Mutating a nanobody against a bacterial STAS domain protein

The target was a STAS domain-containing protein from bacterium ADurb.Bin236, possibly one domain of a longer chain.

Target sequence: MRDLKVEAKQADNGIELQLVGELIFSDTKQFMTDIPIRVRDKGPCVILNLDKLKFIDSAGLGSILYVSEALRMQCQSLRIINANNIIKNLLSKIKGVGTFILED

Starting nanobody (VHH): QVQLQESGGGLVQSGGSLRLSCAASRNISSFLMMGWYRQAPGNQRELVASIFSGGFTMYVDSVKGRFTISRDIAENTVYLQMNSLNPEDTAVYYCKGFRFRGSDLEAYWGKGTQVTVSS

This is the structural model for those sequences.
């Protein structure tokens, strides 16, 4: 069983979270609960670094939409970096629904 | 093809309550997100409340504490319970949902239901 691991790094204008493993249905409740709390008051810029994220399913994509809206309500922006090509393509499909910035 | 149908709108006095329903022709657990939007005359359509995969909910500030979004998976229906209504809540309320079909994200809108709150 692979668990999603989230590793935090302080950044000048906020916080960077590296996601390790997979973001799938079994992870989404914890992800949606924990991330807004963990980054609250850590600065205006939140970065999700996906360089070690191997897979994301439909529930995982929904959880990213949820988190992007939760952060907007906390006056924080969400930027997503280093997604592999498959995940980047999926994220580009939901970009117009959410408020996150997707880096190439 | 997915169809969304709203019901439960009507005329209510200030301070009153209404419950809106949005019946879906497809299993609502397959939606990435469903939500209620509203459009007052002369305004743009705006989000009111959302329910996400996994049951997590969100509300705009103007309705927090007064409105509750919920769902009944067995009935394929999303609800909006609206309490403590005021005239500023007057609008056409729309149900919207997003789901993937393959790699394509598709949006579905209902036809809307009128809510009128008199002073």
């Amino acid at each position: 069983m692979r668990d999603l691991k989230v590793e935090a790094k302080q950044a000048d204008n906020g916080i960077e979270l590296q996601l390790v493993g997979e973001l799938i249905f079994s992870d989404t409740k914890q992800f949606m609960t924990d991330i807004p709390i963990r980054v609250r008051d850590k600065g205006p810029c939140v970065i999700l670094n996906l360089d070690k994220l191997k897979f994301i399913d439909s529930a995982g994509l929904g959880s990213i939409l949820y988190v992007s809206e939760a952060l907007r309500m906390q006056c924080q922006s969400l930027r997503i970096i280093n997604a592999n090509n498959i995940i980047k393509n999926l994220l580009s499909k939901i970009k117009g629904v959410g408020t996150f910035i997707l880096e190439d | 093809q997915v169809q969304l149908q709203e019901s439960g709108g009507g005329l209510v006095q200030s301070g009153g309550s209404l419950r809106l329903s949005c019946a879906a022709s497809r299993n609502i657990s397959s939606f990435l997100m469903m939500g209620w939007y509203r459009q007052a005359p002369g305004n743009q359509r705006e989000l009111v409340a959302s329910i996400f995969s996994g049951g997590f909910t969100m509300y705009v500030d103007s309705v927090k504490g007064r409105f509750t979004i919920s769902r009944d998976i067995a009935e394929n229906t999303v609800y909006l319970q609206m309490n403590s209504l005021n005239p500023e809540d007057t609008a056409v309320y729309y149900c919207k949902g997003f789901r993937f079909r393959g790699s394509d994200l598709e949006a579905y809108w209902g036809k809307g239901t009128q809510v009128t709150v008199s002073s």

The starting design did not settle into any reliable position on the target. All structures and binding effects here are computed estimates that would need experimental confirmation. Residues are numbered sequentially along each chain, not by an antibody scheme.

In the first round, grafting Phe98Arg onto the starting design was predicted to loosen its grip. Neither version had a dependable pose, so contacts could not explain the cost of this CDR3 charge.

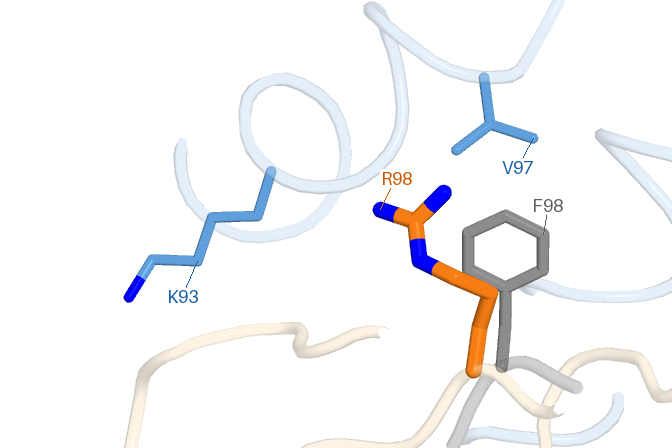
Phe98Arg near target Lys93 and Val97, with the old side chain gray, the new one orange and target residues blue. Each close-up shows one of several predicted models, with close polar atoms joined by dashes; the description keeps to bonds found in a majority of the models.

At the same position, Phe98Tyr increased the predicted affinity. A defined pose appeared, with the tyrosine against target Val97. The mutation kept the ring and added a hydroxyl, though that nonpolar contact did not explain why the hydroxyl helped. This became the current lead.

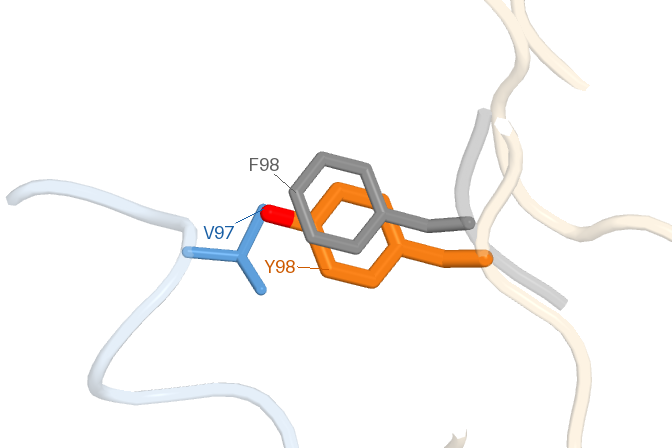
Phe98Tyr near target Val97.

Looked at Leu32Ile/Met33Leu/Tyr98Phe next. Predicted call: little change in binding. In CDR1, residue 32 traded target Leu61 for Ser58 and Leu65. Binder residue 33 still grazed target Val97, and the ring at 98 still rested on it. These conservative swaps seemed tolerable together, although their effects could have offset one another. The lead stayed.

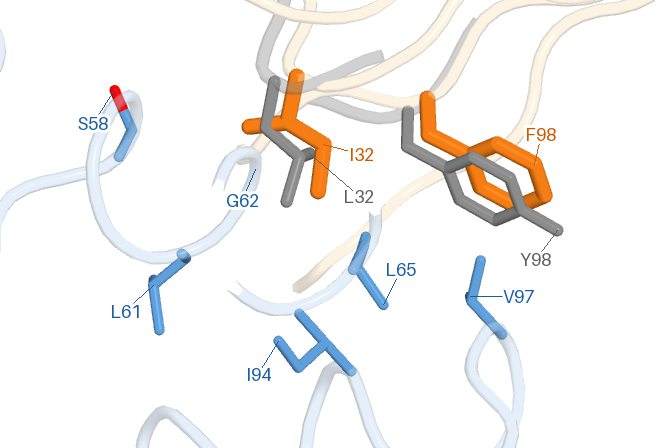
Leu32Ile and Tyr98Phe with target Ser58, Leu61, Leu65 and Val97.

The binding outlook for Met58Ala was likely negative. This CDR2 methionine had lain across target Tyr66, Glu69, Ala70 and Met73, and with alanine the pose became uncertain. That arrangement probably depended on the long side chain's reach.

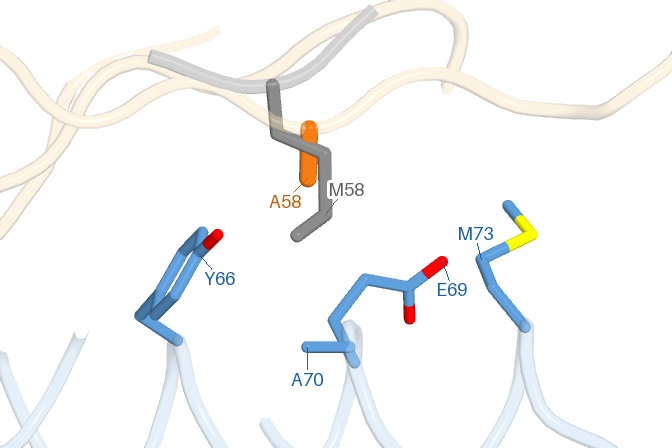
Met58Ala with target Tyr66, Glu69, Ala70 and Met73.

Putting Phe52His into the current lead weakened its modelled hold. The CDR2 phenylalanine had packed against target Leu65 and Tyr66, while the histidine variant found no reliable placement. A smaller, more polar ring was presumably a poor substitute on that hydrophobic patch.

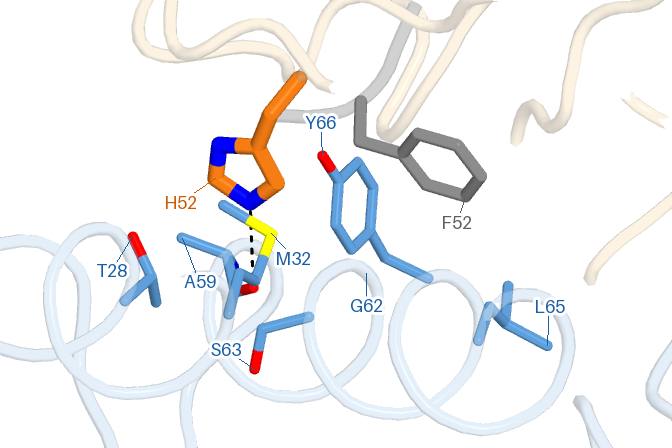
Phe52His with nearby target residues including Leu65 and Tyr66.

Within CDR2, Ser53Asn raised the computed affinity. Both residues touched target Ala59, so the contacts gave no clear reason, although asparagine offers a longer reach for hydrogen bonding. It joined Tyr98 in the lead.

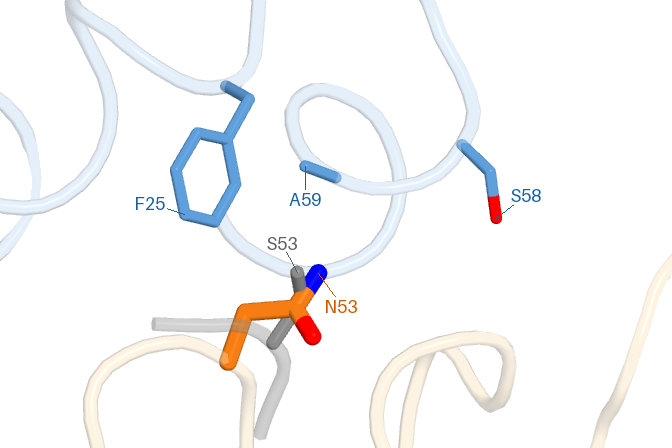
Ser53Asn with target Phe25, Ser58 and Ala59.

The next round tried Phe100Leu, and the prediction was reduced binding. The CDR3 phenylalanine had nestled among target Leu61, Leu90, Lys93 and Ile94, whereas leucine only brushed the two leucines. Binder Leu32 also lost target Leu61 and Gly62, and binder Asp104 lost its salt bridge to target Lys93. The broad ring appeared to brace neighboring contacts as well as making its own.

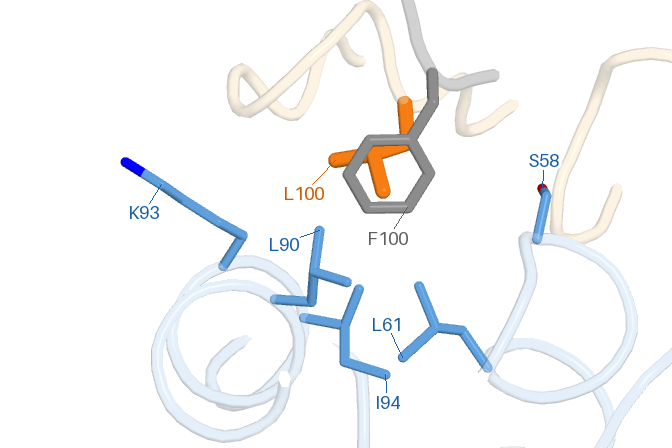
Phe100Leu with target Leu61, Leu90, Lys93 and Ile94.

For Met33Leu/Phe52His/Phe56Val, the binding outlook was likely positive. The nanobody shifted on the target. Its Leu33 now lay against target Leu65 and Tyr66, the patch Phe52 had covered. His52 moved to target Phe25, Thr28 and Met32, hydrogen bonding to Thr28. In CDR2, Val56 touched target Phe25 and Lys29, where phenylalanine had spanned Lys29, Met32, Thr33 and Tyr66.

Elsewhere, binder Ser50 reached target Tyr66, Asn53 hydrogen bonded to target Ser58, and the Thr57 backbone bonded to target Lys29. Binder Leu32 left target Gly62, and Met58 left target Glu69 and Ala70. Histidine had been unfavorable alone, and perhaps worked here because it had a polar partner while leucine took over its old patch. No single mutation could be credited, and all three were carried forward.

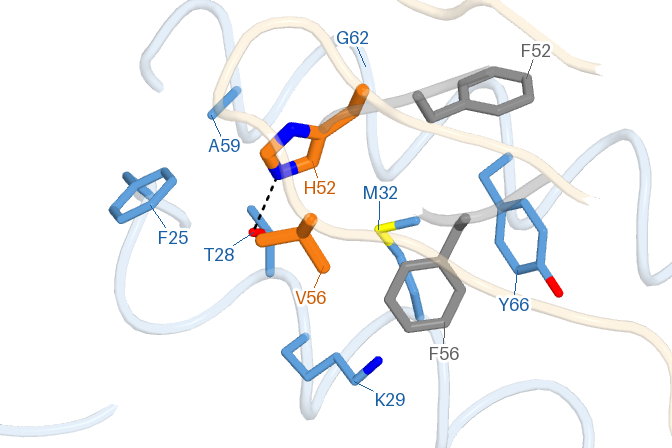
Phe52His and Phe56Val with target Phe25, Thr28, Lys29, Met32 and Tyr66.

Grafting Arg101Glu onto this lead was predicted to loosen its grip. Neither CDR3 residue made a lasting target contact, yet binder Leu32 lost target Leu65 and the Thr57 backbone bond to target Lys29 disappeared. The charge reversal may have acted indirectly, through loop shape or electrostatics.

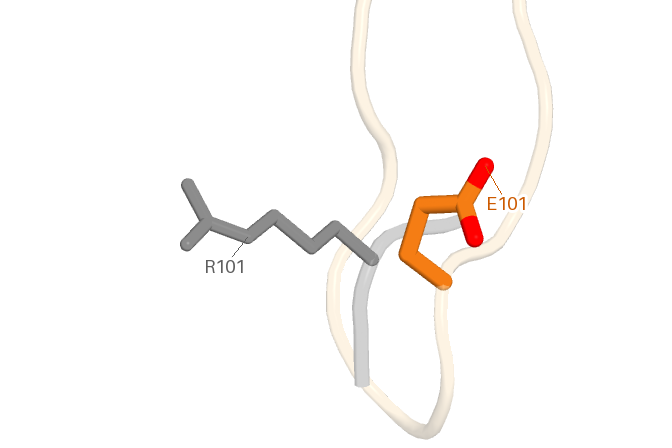
Arg101Glu, with no target residue close enough to be drawn.

Retried in the current lead, Met58Ala greatly increased the predicted affinity. Since the shift, the methionine had sat against target Lys29, Met32, Thr33 and Tyr66, and alanine kept only Met32 and Tyr66. Binder His52 lost target Met32, but binder Leu32 gained target Ser58 and Gly62, and framework Leu47 gained target Glu69. The side chain that supported the earlier pose had probably become a wedge in this one, so trimming it let the surfaces close. Ala58 was kept.

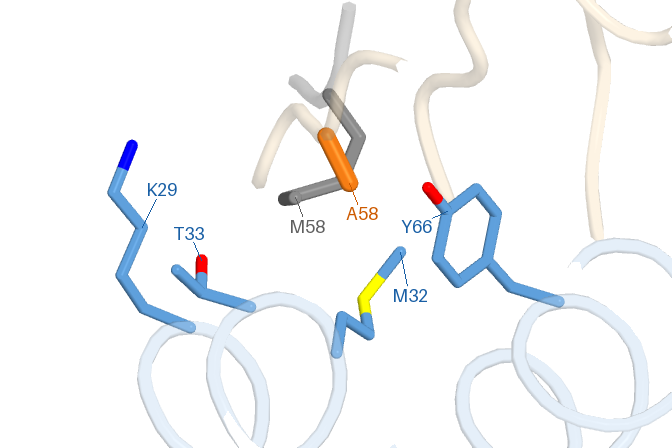
Met58Ala with target Lys29, Met32, Thr33 and Tyr66.

Looked at Phe100Tyr in the following round. Predicted call: binding about the same. The tyrosine stayed on target Ile94 but gave up Lys93. Keeping an aromatic ring seemed sufficient, with no evident benefit from the hydroxyl, and the lead retained phenylalanine.

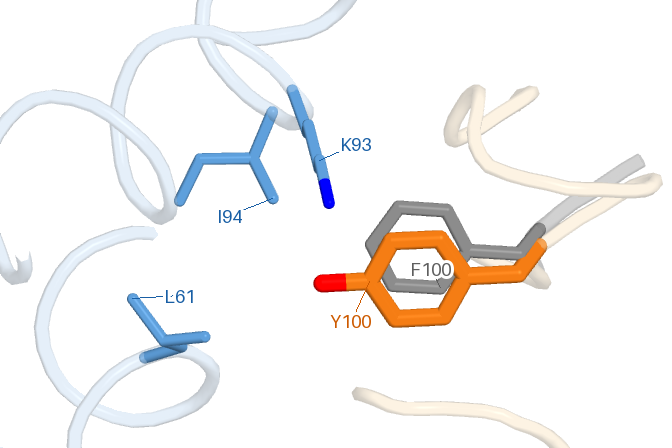
Phe100Tyr with target Leu61, Lys93 and Ile94.

The binding outlook for Val56Leu was strongly negative. Leucine touched the same target residues, Phe25 and Lys29, but binder Leu32 lost target Leu65 and Leu47 lost target Glu69 and Ala70. Framework Glu46 picked up target Met73. The extra carbon and different branching may have tilted the closely seated nanobody.

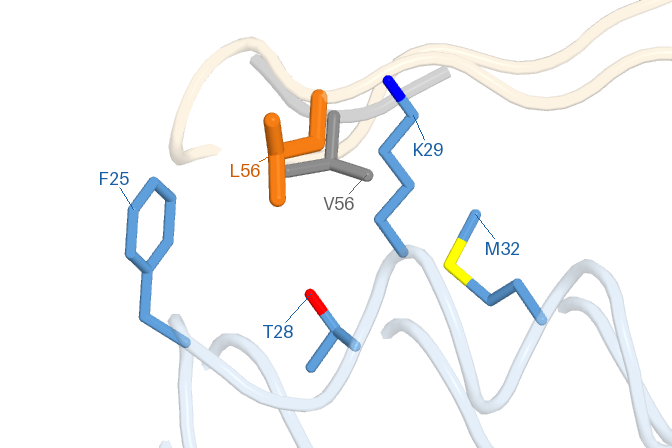
Val56Leu with target Phe25, Thr28, Lys29 and Met32.

Adding Leu32Arg to the current lead sharply loosened its modelled grip. The CDR1 leucine had fitted against target Ser58, Leu61, Gly62 and Leu65, and with arginine no trustworthy pose remained. Glycine leaves a shallow hollow on a helix, and this largely nonpolar one probably could not accommodate a long, charged side chain.

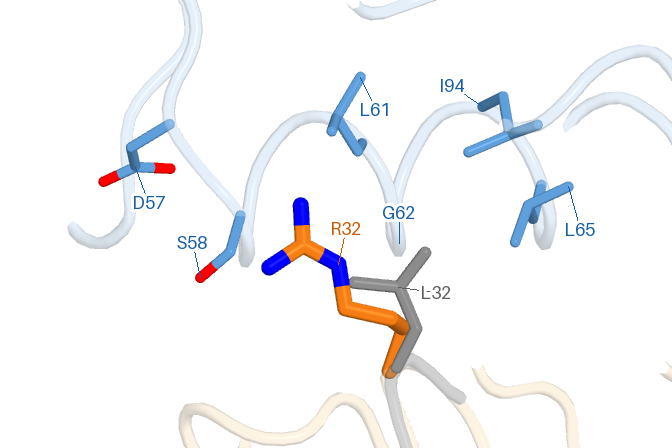
Leu32Arg, laid onto the earlier design's pose, with target Ser58, Leu61, Gly62 and Leu65.

Next door in CDR1, Leu33Phe greatly decreased the computed affinity. Leucine had packed against target Leu65 and Tyr66, while phenylalanine left the placement unresolved. Both are hydrophobic, so the rigid ring's size and shape were the likelier problem.

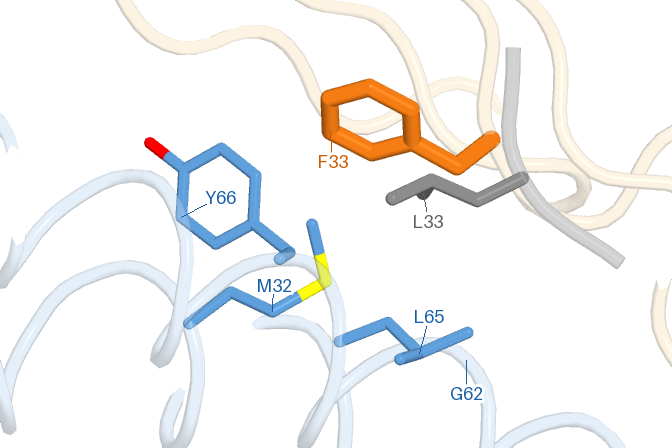
Leu33Phe with target Met32, Gly62, Leu65 and Tyr66.

Another round examined Phe100Lys, and the predicted call was weaker binding. Lysine held no stable contact where the ring had met target Lys93 and Ile94. Binder His52 gained target Met32 and Tyr98 gained packing on target Glu69, but binder Leu32 lost target Ser58, Leu61 and Gly62. As with leucine here, removing the ring disturbed CDR1, and repulsion from target Lys93 may have added to the cost.

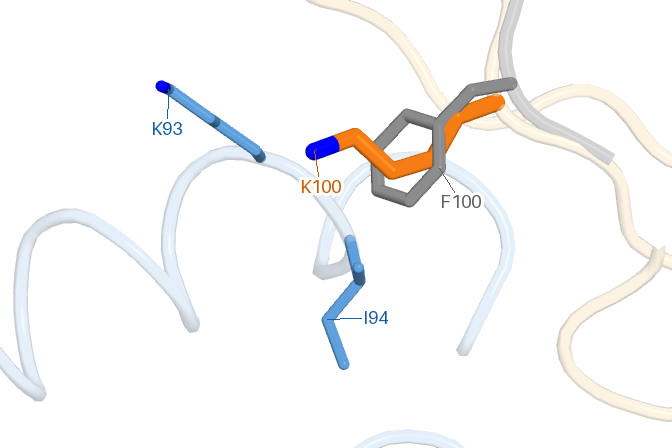
Phe100Lys with target Lys93 and Ile94.

For Tyr98Arg, the binding outlook was likely very negative. Tyrosine had packed on target Leu65 and Val97 while hydrogen bonding to Glu69. Arginine only skimmed target Glu69 and Thr99, and binder Leu32 lost target Ser58. A nearby opposite charge apparently could not make up for the ring's packing.

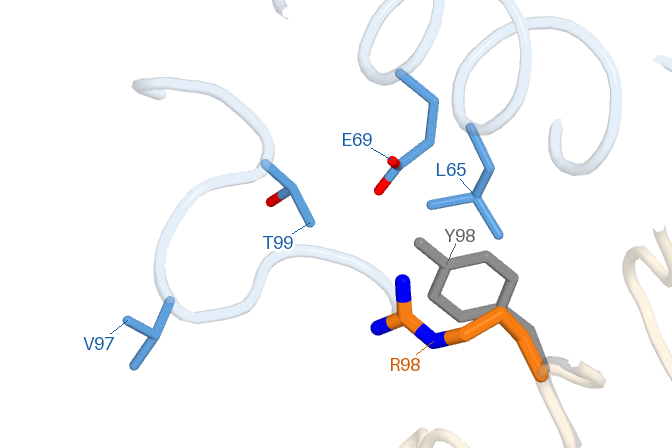
Tyr98Arg with target Leu65, Glu69, Val97 and Thr99.

The best design overall carried Met33Leu/Phe52His/Ser53Asn/Phe56Val/Met58Ala/Phe98Tyr. It had a confidently modelled interface and was predicted to bind far better than the start.

Final sequence: QVQLQESGGGLVQSGGSLRLSCAASRNISSFLLMGWYRQAPGNQRELVASIHNGGVTAYVDSVKGRFTISRDIAENTVYLQMNSLNPEDTAVYYCKGYRFRGSDLEAYWGKGTQVTVSS

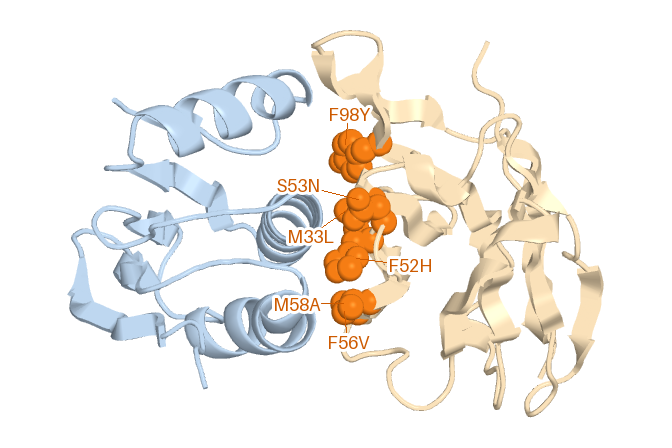
The whole final complex, with the target pale blue, the binder pale orange and side chains that differ from the start as orange spheres.

For this target, the predictions favor close hydrophobic packing on a mostly helical face, centered on its Leu61, Gly62, Leu65 and Tyr66. Medium aliphatic side chains suit binder positions 32 and 33, with leucine at both in the best design. Aromatic rings suit CDR3: Tyr98 against target Leu65, Val97 and Glu69, and phenylalanine or tyrosine at 100 against target Ile94. In the final pose, CDR2 does best with compact Val56 and Ala58, alongside His52 and Asn53 hydrogen bonding to target Thr28 and Ser58.

Unmutated binder residues complete the modelled interface, though their importance was not tested. Tyr37 hydrogen bonds to target Glu69, Lys96 and Asp61 form salt bridges with target Glu69 and Arg40 respectively, and Leu47 covers target Tyr66, Glu69, Ala70 and Met73. Leu105 packs on target Leu65, Ile94 and Val97 and makes a backbone hydrogen bond with Lys93.

The predictions disfavor positive charges at binder positions 32, 98 and 100, leucine at 100, glutamate at 101, and extra bulk at 33, 56 or 58. The preferences at 52 and 58 depended on the surrounding design, so a rejected mutation can be worth retesting once the pose has moved.